# Recognition of a DUF86 protein by a helical minibinder

The target was a DUF86 domain-containing protein from Cytophagales.

Target sequence: MSKRSLYILLTDMLEAVDTIQEYTNDLNYESFLNSKMVRDAVVRNVQVLGGAANRIPKPFRDQHATIEWLRIIRTRHILVHDYFGLDYKILWRIITVHLPPLQQSIKQILDIDPLEDADIDQI

Starting minibinder, 70 residues: DEERERLYREVLAFAYEYMGDKEEFSEEEIRKMLADFLDGASEEDKEFYARFSEEELLAAFRKALKRLLQ

Structure prediction before any mutation:
Amino acid sequence: MSKRSLYILLTDMLEAVDTIQEYTNDLNYESFLNSKMVRDAVVRNVQVLGGAANRIPKPFRDQHATIEWLRIIRTRHILVHDYFGLDYKILWRIITVHLPPLQQSIKQILDIDPLEDADIDQI
Amino acid sequence: DEERERLYREVLAFAYEYMGDKEEFSEEEIRKMLADFLDGASEEDKEFYARFSEEELLAAFRKALKRLLQ
Repeated sequence: MSKRSLYILLTDMLEAVDTIQEYTNDLNYESFLNSKMVRDAVVRNVQVLGGAANRIPKPFRDQHATIEWLRIIRTRHILVHDYFGLDYKILWRIITVHLPPLQQSIKQILDIDPLEDADIDQI
Repeated sequence: DEERERLYREVLAFAYEYMGDKEEFSEEEIRKMLADFLDGASEEDKEFYARFSEEELLAAFRKALKRLLQ
């Protein structure tokens, strides 16, 4: 996988995390539960996040093992399927406990290893 | 029923958090996970879980892990 394609996947992950935080920063668990629009938006962005993480090559994931890649990828398996319902407590825990350190880790990767100068031909 | 659905949701959420990046579990490890689940439960939740046999609780954990390890 090219560095450009990897950059796109990492930025997709970061944008998904940022979007989730934008919608939830001013909420507590009760207000989160009471907003279907926010819950649906969070679910959609968690799916984007897990999907992008799953497409990142294993060699890269192994080089950045401080990120819990499989935990992120597996979020898709806890989302609502049919009649079992979603445990919104675990979704809220993902938002408040797991996403902040993930956001910082992705930012560090993008800051330390930006696109090479050959891929950047602007000022 | 609603009780089994509640059990499965709570077991799935616990297993998700418990497993981290682990990719496989032995039967011995699944029994340890169940023990840790019950030890960490509130007194109210322990009363709910006591309605199920150990075999039913283990079956819920195996089902949850099968889903999470896909």

The site on the target comprised the helical stretch from W69 to I78, the helical residues I90, R93, I94 and H98, and loop residues including E68 and F84 to D87. The binder met it with helix 1, the loop that followed, and the end of helix 4.

All structures and binding outcomes described here came from computational prediction, and none was measured. Each mutant was compared with the template, the best design up to that point, which at first was the starting design.

## L12->R

Computed binding was essentially unchanged by L12->R in helix 1. The leucine had rested against target I78, whereas the arginine formed a salt bridge with target D82. Binder A13 also lost contact with target D87, and binder R67 lost its hydrogen bond to the backbone of target H77. The new ion pair may have offset these losses, but the template kept leucine.

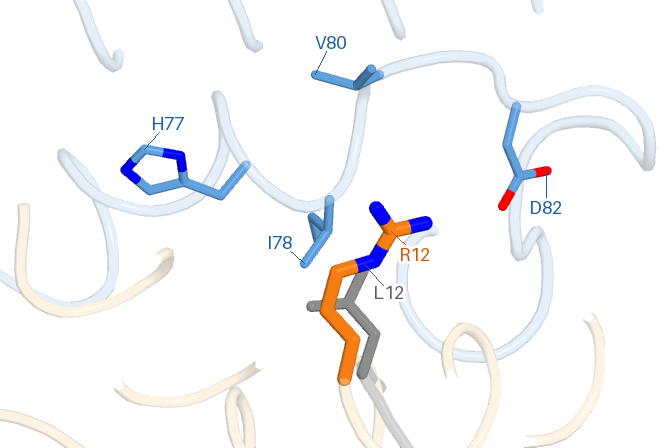
Binder L12->R, with the old side chain in gray, the new one in orange and target H77, I78, V80 and D82 in blue. Dashes in these pictures mark polar contacts in a single prediction; the text follows the consensus of the predictions, so the two can differ.

## A13->W

The A13->W mutant underperformed in silico and was set aside. Alanine, in helix 1, had fitted against target D87 and I90. The mutant could not be placed reliably on the target, so its contacts were unknown, although a rigid indole may have been too bulky for that space.

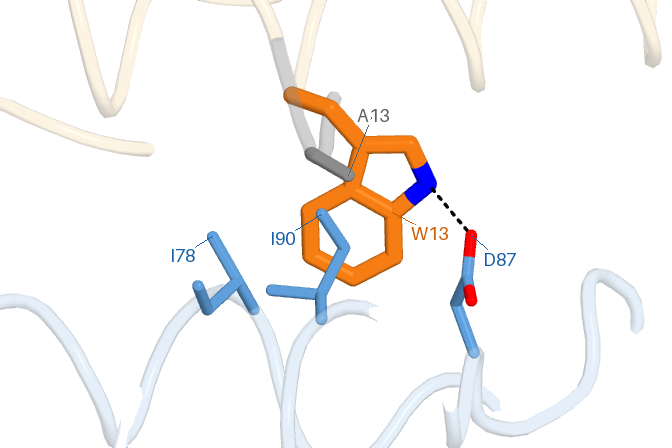
Binder A13->W with target I78, D87 and I90.

## E2->P

E2->P made no appreciable difference to predicted affinity and was not kept. Neither residue held a lasting contact with the target. Proline is often tolerated in the first turn of a helix, which may explain why it did no harm.

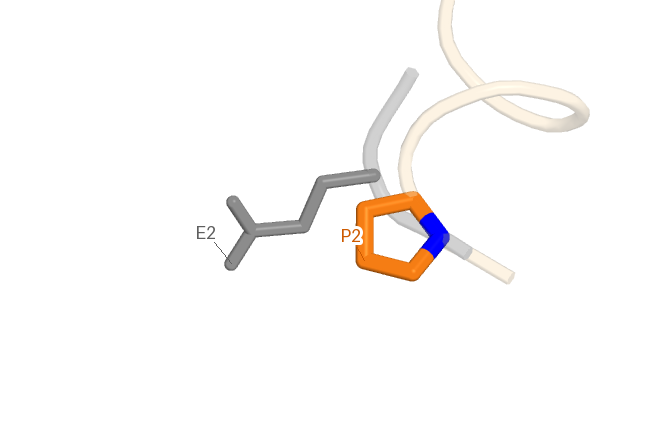
Binder E2->P, with no target residue near enough to be drawn.

## Y16->F

With Y16->F, the binder was predicted to bind about as tightly as the template. This helix 1 tyrosine lay among target R71, R74, T75, I78, I90 and I94 and hydrogen-bonded to the R71 backbone. Phenylalanine gave up the hydrogen bond but preserved the packing, suggesting that the ring mattered more than the hydroxyl. The template stayed as it was.

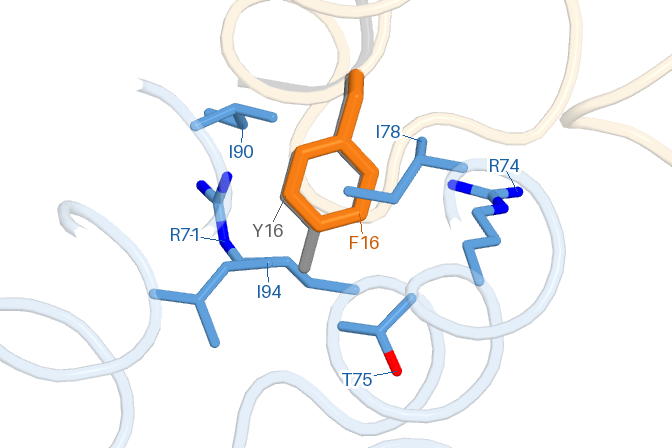
Binder Y16->F among target R71, R74, T75, I78, I90 and I94.

## A13->K

The A13->K mutant performed on a par with the template in silico and was not adopted. Lysine retained alanine's contacts with target D87 and I90 and added a salt bridge to D87. Its flexible chain apparently found room where tryptophan had not, while the cost of desolvating the charges may have cancelled their attraction.

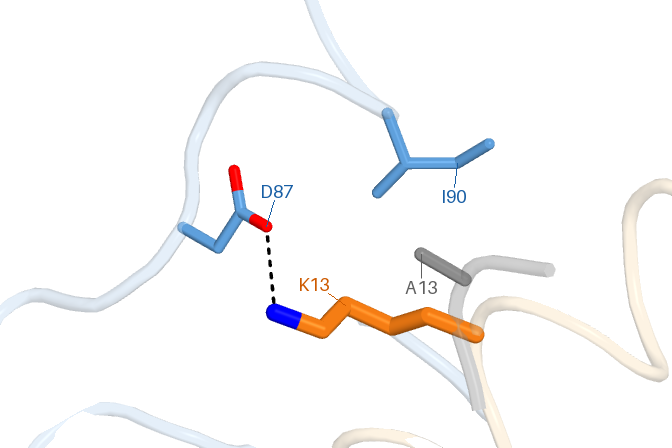
Binder A13->K beside target D87 and I90.

## L68->W

L68->W, in helix 4, was expected to reduce affinity. Tryptophan kept the hydrogen bond from its backbone to target R74 and added packing against target R74 and I90. Helix 1 changed too: the binder Y16 backbone bonded to target R71, and binder E17 leaned on target H98. However, binder L12, A13 and Y16 lost their packing with target I78, D87 and R74, respectively. The large ring may have gained its contacts at their expense, and leucine was retained.

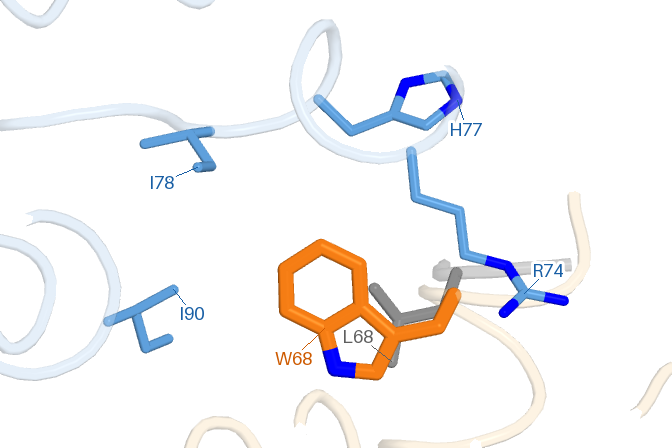
Binder L68->W with target R74, H77, I78 and I90.

## L68->N

Computed binding went down with L68->N, which was discarded. Leucine had bonded to target R74 through its backbone, as asparagine could in principle do, but the mutant gave no dependable bound structure. Asparagine's polarity and low helix propensity may have unsettled the end of helix 4.

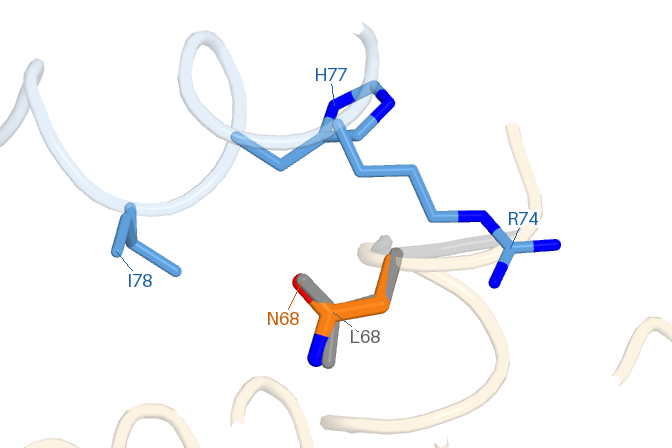
Binder L68->N with target R74, H77 and I78.

## E10->K

The E10->K mutant was predicted to bind more tightly and became the template. The helix 1 glutamate had only grazed target D87, and lysine made no persistent contact, so direct interactions did not explain the gain. Replacing a negative charge with a positive one near that aspartate may have improved the longer-range electrostatics.

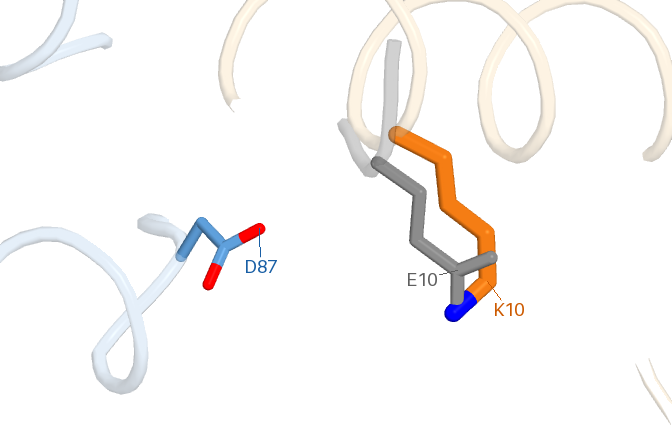
Binder E10->K near target D87.

## D21->I

D21->I, in the loop after helix 1, was expected to reduce affinity sharply and was rejected. Aspartate had lain against target E68 and L70 and hydrogen-bonded to the backbones of target W69, L70 and R71. Isoleucine, whose side chain cannot form hydrogen bonds, kept only the E68 contact. Binder Y16 gained hydrogen bonds to target R71 and T75 but stopped packing against target R74. The likeliest cost was the loss of a carboxylate suited to the exposed backbone amides at the start of a target helix.

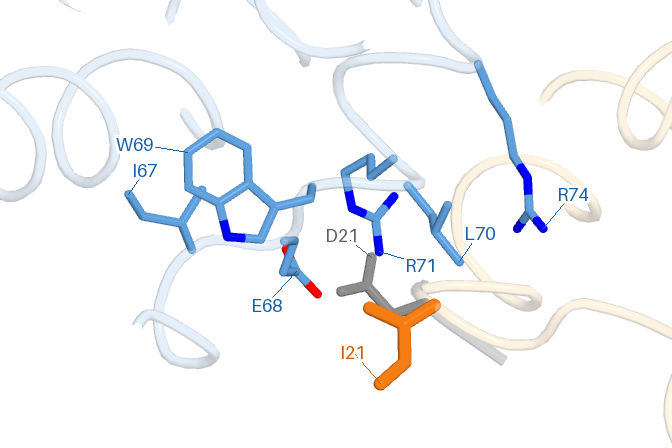
Binder D21->I with target I67, E68, W69, L70, R71 and R74.

## D21->E

The D21->E mutant outperformed the template in silico. Glutamate preserved the hydrogen bonds to the backbones of target W69, L70 and R71 and the packing against target E68 and L70, although its charge came close to that of E68. Elsewhere, binder Q70 gained contact with target H77. The extra methylene may have let the carboxylate reach the same amides with less strain. The template now carried E10->K/D21->E.

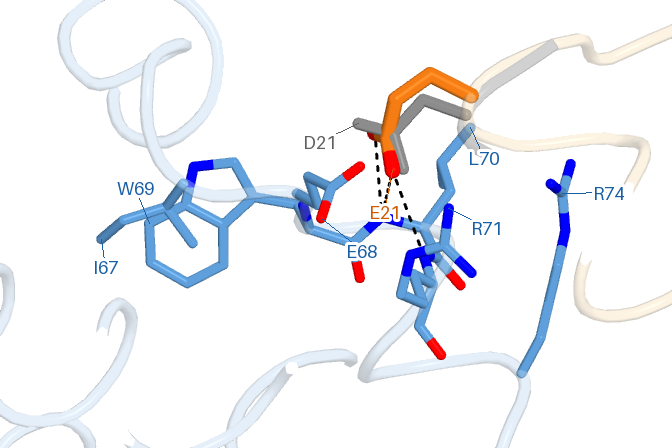
Binder D21->E with target I67, E68, W69, L70, R71 and R74.

## M19->E

Computed binding fell steeply with M19->E, and methionine stayed at the end of helix 1. It had packed against target R74, which glutamate scarcely reached despite its complementary charge. Binder Y16 and G20 gained backbone hydrogen bonds to target R71, binder E17 shifted its packing from target R93 to I90, and binder Q70 left target H77. Nonpolar contact along R74 appeared to be worth more here than an opposite charge nearby.

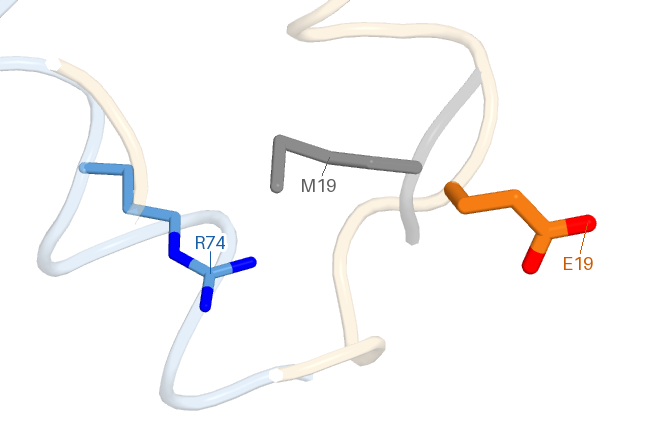
Binder M19->E beside target R74.

## K22->R

Predicted affinity held steady with the loop mutation K22->R, which was not carried forward. Both residues hydrogen-bonded to target R74 through their backbone, an interaction probably indifferent to the exchange of one long, basic side chain for another.

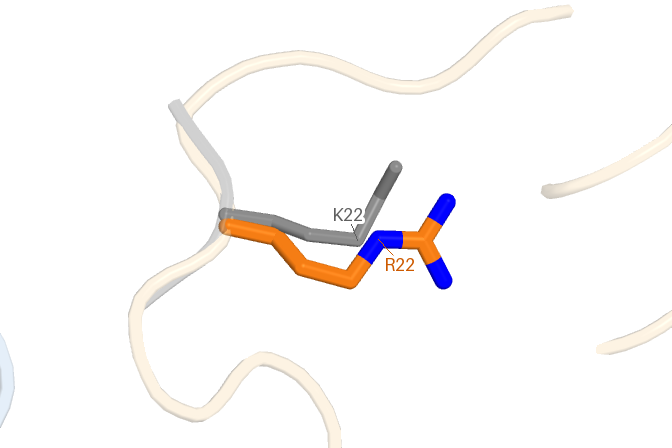
Binder K22->R, with no target residue near enough to be drawn.

## Y16->K

The Y16->K mutant was expected to be a much weaker binder and was dropped. Tyrosine had packed extensively between the target's helices, whereas the mutant had no well-defined position on the target. Lysine presumably lacked the broad surface needed to cover target I78, I90 and I94, and would have brought positive charge toward target R71 and R74.

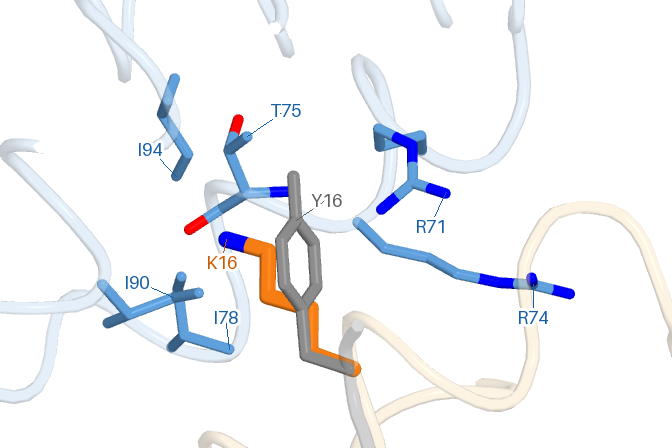
Binder Y16->K, laid onto the template's pose, with target R71, R74, T75, I78, I90 and I94.

## Y16->Q

Y16->Q underperformed by a wide margin in silico, leaving the template unchanged. No reliable complex emerged to show what replaced the tyrosine's contacts. Because glutamine is neutral, charge repulsion could not account for both this result and that of lysine. Loss of the aromatic ring was the simpler inference.

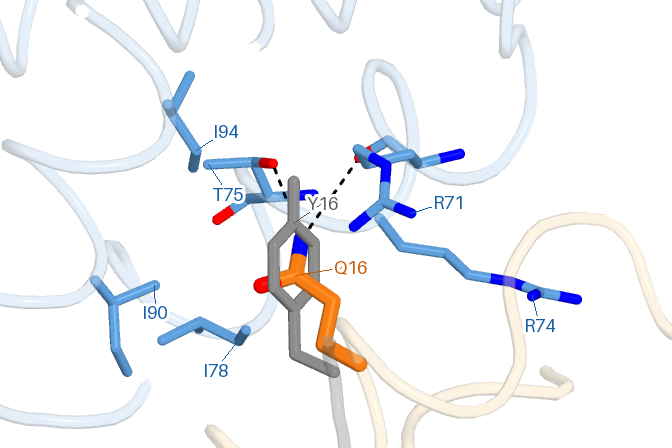
Binder Y16->Q among target R71, R74, T75, I78, I90 and I94.

## Y16->W

Computed binding went up with Y16->W. Tryptophan kept all of tyrosine's packing partners and the hydrogen bond to the target R71 backbone, and it also reached target H98. Neighboring binder E17 gained packing against target I90 and H98 and exchanged its salt bridge with target R71 for a hydrogen bond from its own backbone. The charge of binder E21 no longer crowded target E68, while binder Q70 lost contact with target H77.

The larger ring probably filled the pocket more completely, consistent with the tolerance of phenylalanine and the poor showing of lysine and glutamine. The template became E10->K/Y16->W/D21->E.

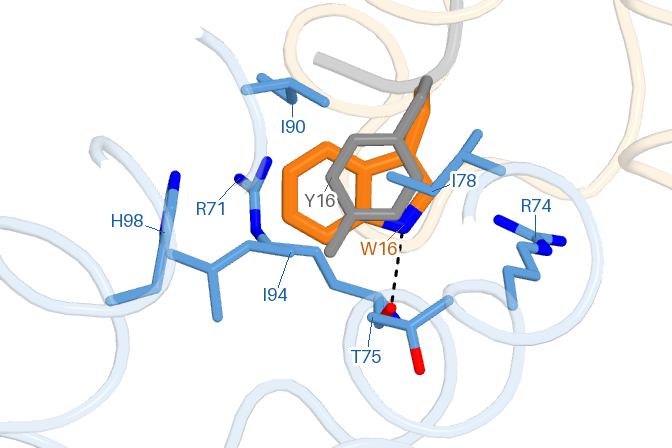
Binder Y16->W among target R71, R74, T75, I78, I90, I94 and H98.

## E5->R

The E5->R mutant roughly matched the template in silico and was not retained. Glutamate, early in helix 1, had touched target F84, whereas arginine lay against target Y83 and hydrogen-bonded to its backbone. Binder Y8 and R9 gained contacts with target F84 and L86, respectively, and the binder Q70 backbone lost a hydrogen bond to target R76. The two arrangements seemed to be of similar value.

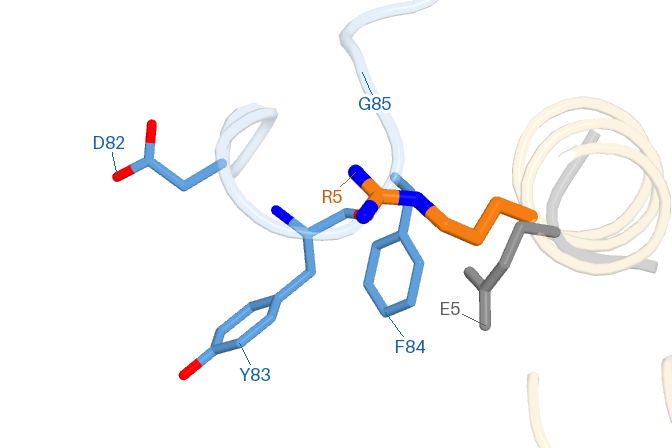
Binder E5->R with target D82, Y83, F84 and G85.

## L68->S

With L68->S, the binder was predicted to bind more weakly, so leucine remained. In this template, leucine packed against target H77 as well as bonding to target R74 through its backbone. Serine kept only the hydrogen bond. Together with the tryptophan and asparagine results, this suggested a preference for a medium-sized, helix-favoring, nonpolar residue.

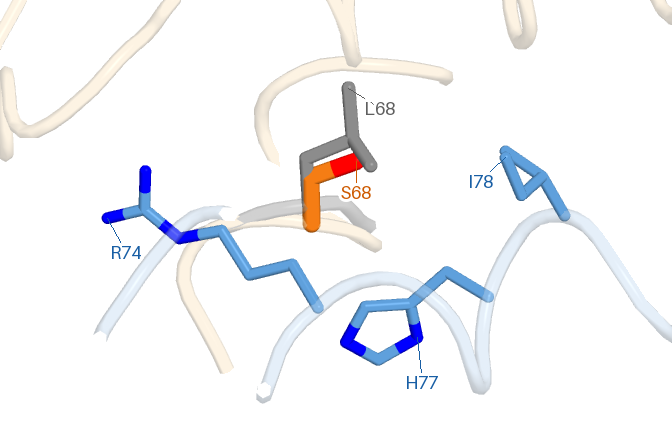
Binder L68->S with target R74, H77 and I78.

## E10->K/Y16->W/D21->E

The best design overall carried E10->K/Y16->W/D21->E. It was expected to be a far stronger binder than the starting design, and its interface was predicted with confidence.

Final sequence: DEERERLYRKVLAFAWEYMGEKEEFSEEEIRKMLADFLDGASEEDKEFYARFSEEELLAAFRKALKRLLQ

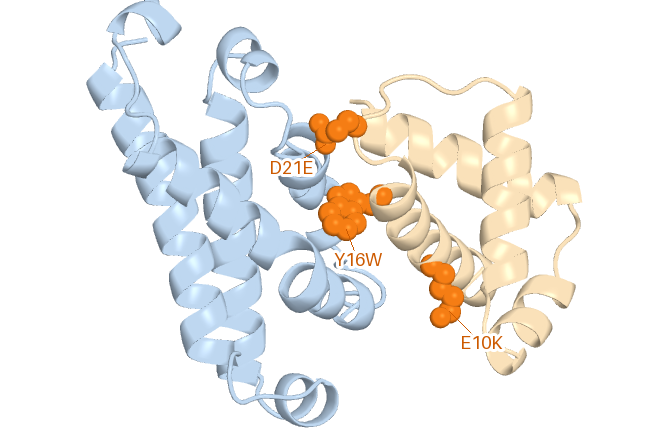
The whole final complex, with the target in pale blue, the binder in pale orange and the side chains of E10->K/Y16->W/D21->E as orange spheres.

## What the target asked of a binder

The predictions pointed to binder positions 16, 19 and 21 as the main supports of the interface. At 16 they favored an aromatic ring among target I78, I90 and I94, with tryptophan the best of those tried. At 21 they favored a carboxylate against the backbone of target W69 to R71, and glutamate over aspartate. At 19, methionine lying along target R74 was much preferred to glutamate.

Around this core, the predictions favored leucine at binder position 68 and lysine over glutamate at 10, and accepted alanine or lysine at 13. The final model also retained the salt bridge from binder E17 to target R93 and hydrogen bonds from the backbones of binder G20, K22 and L68 to target R74, although no mutant isolated their value. New salt bridges to target D82 or D87 brought no net predicted benefit.

The changes to avoid most, on the computed evidence, were a polar, non-aromatic residue at 16, a hydrophobic replacement for the acid at 21, and an acid at 19. Tryptophan at 13, and either a bulky or a small polar residue at 68, carried lesser but clear predicted penalties.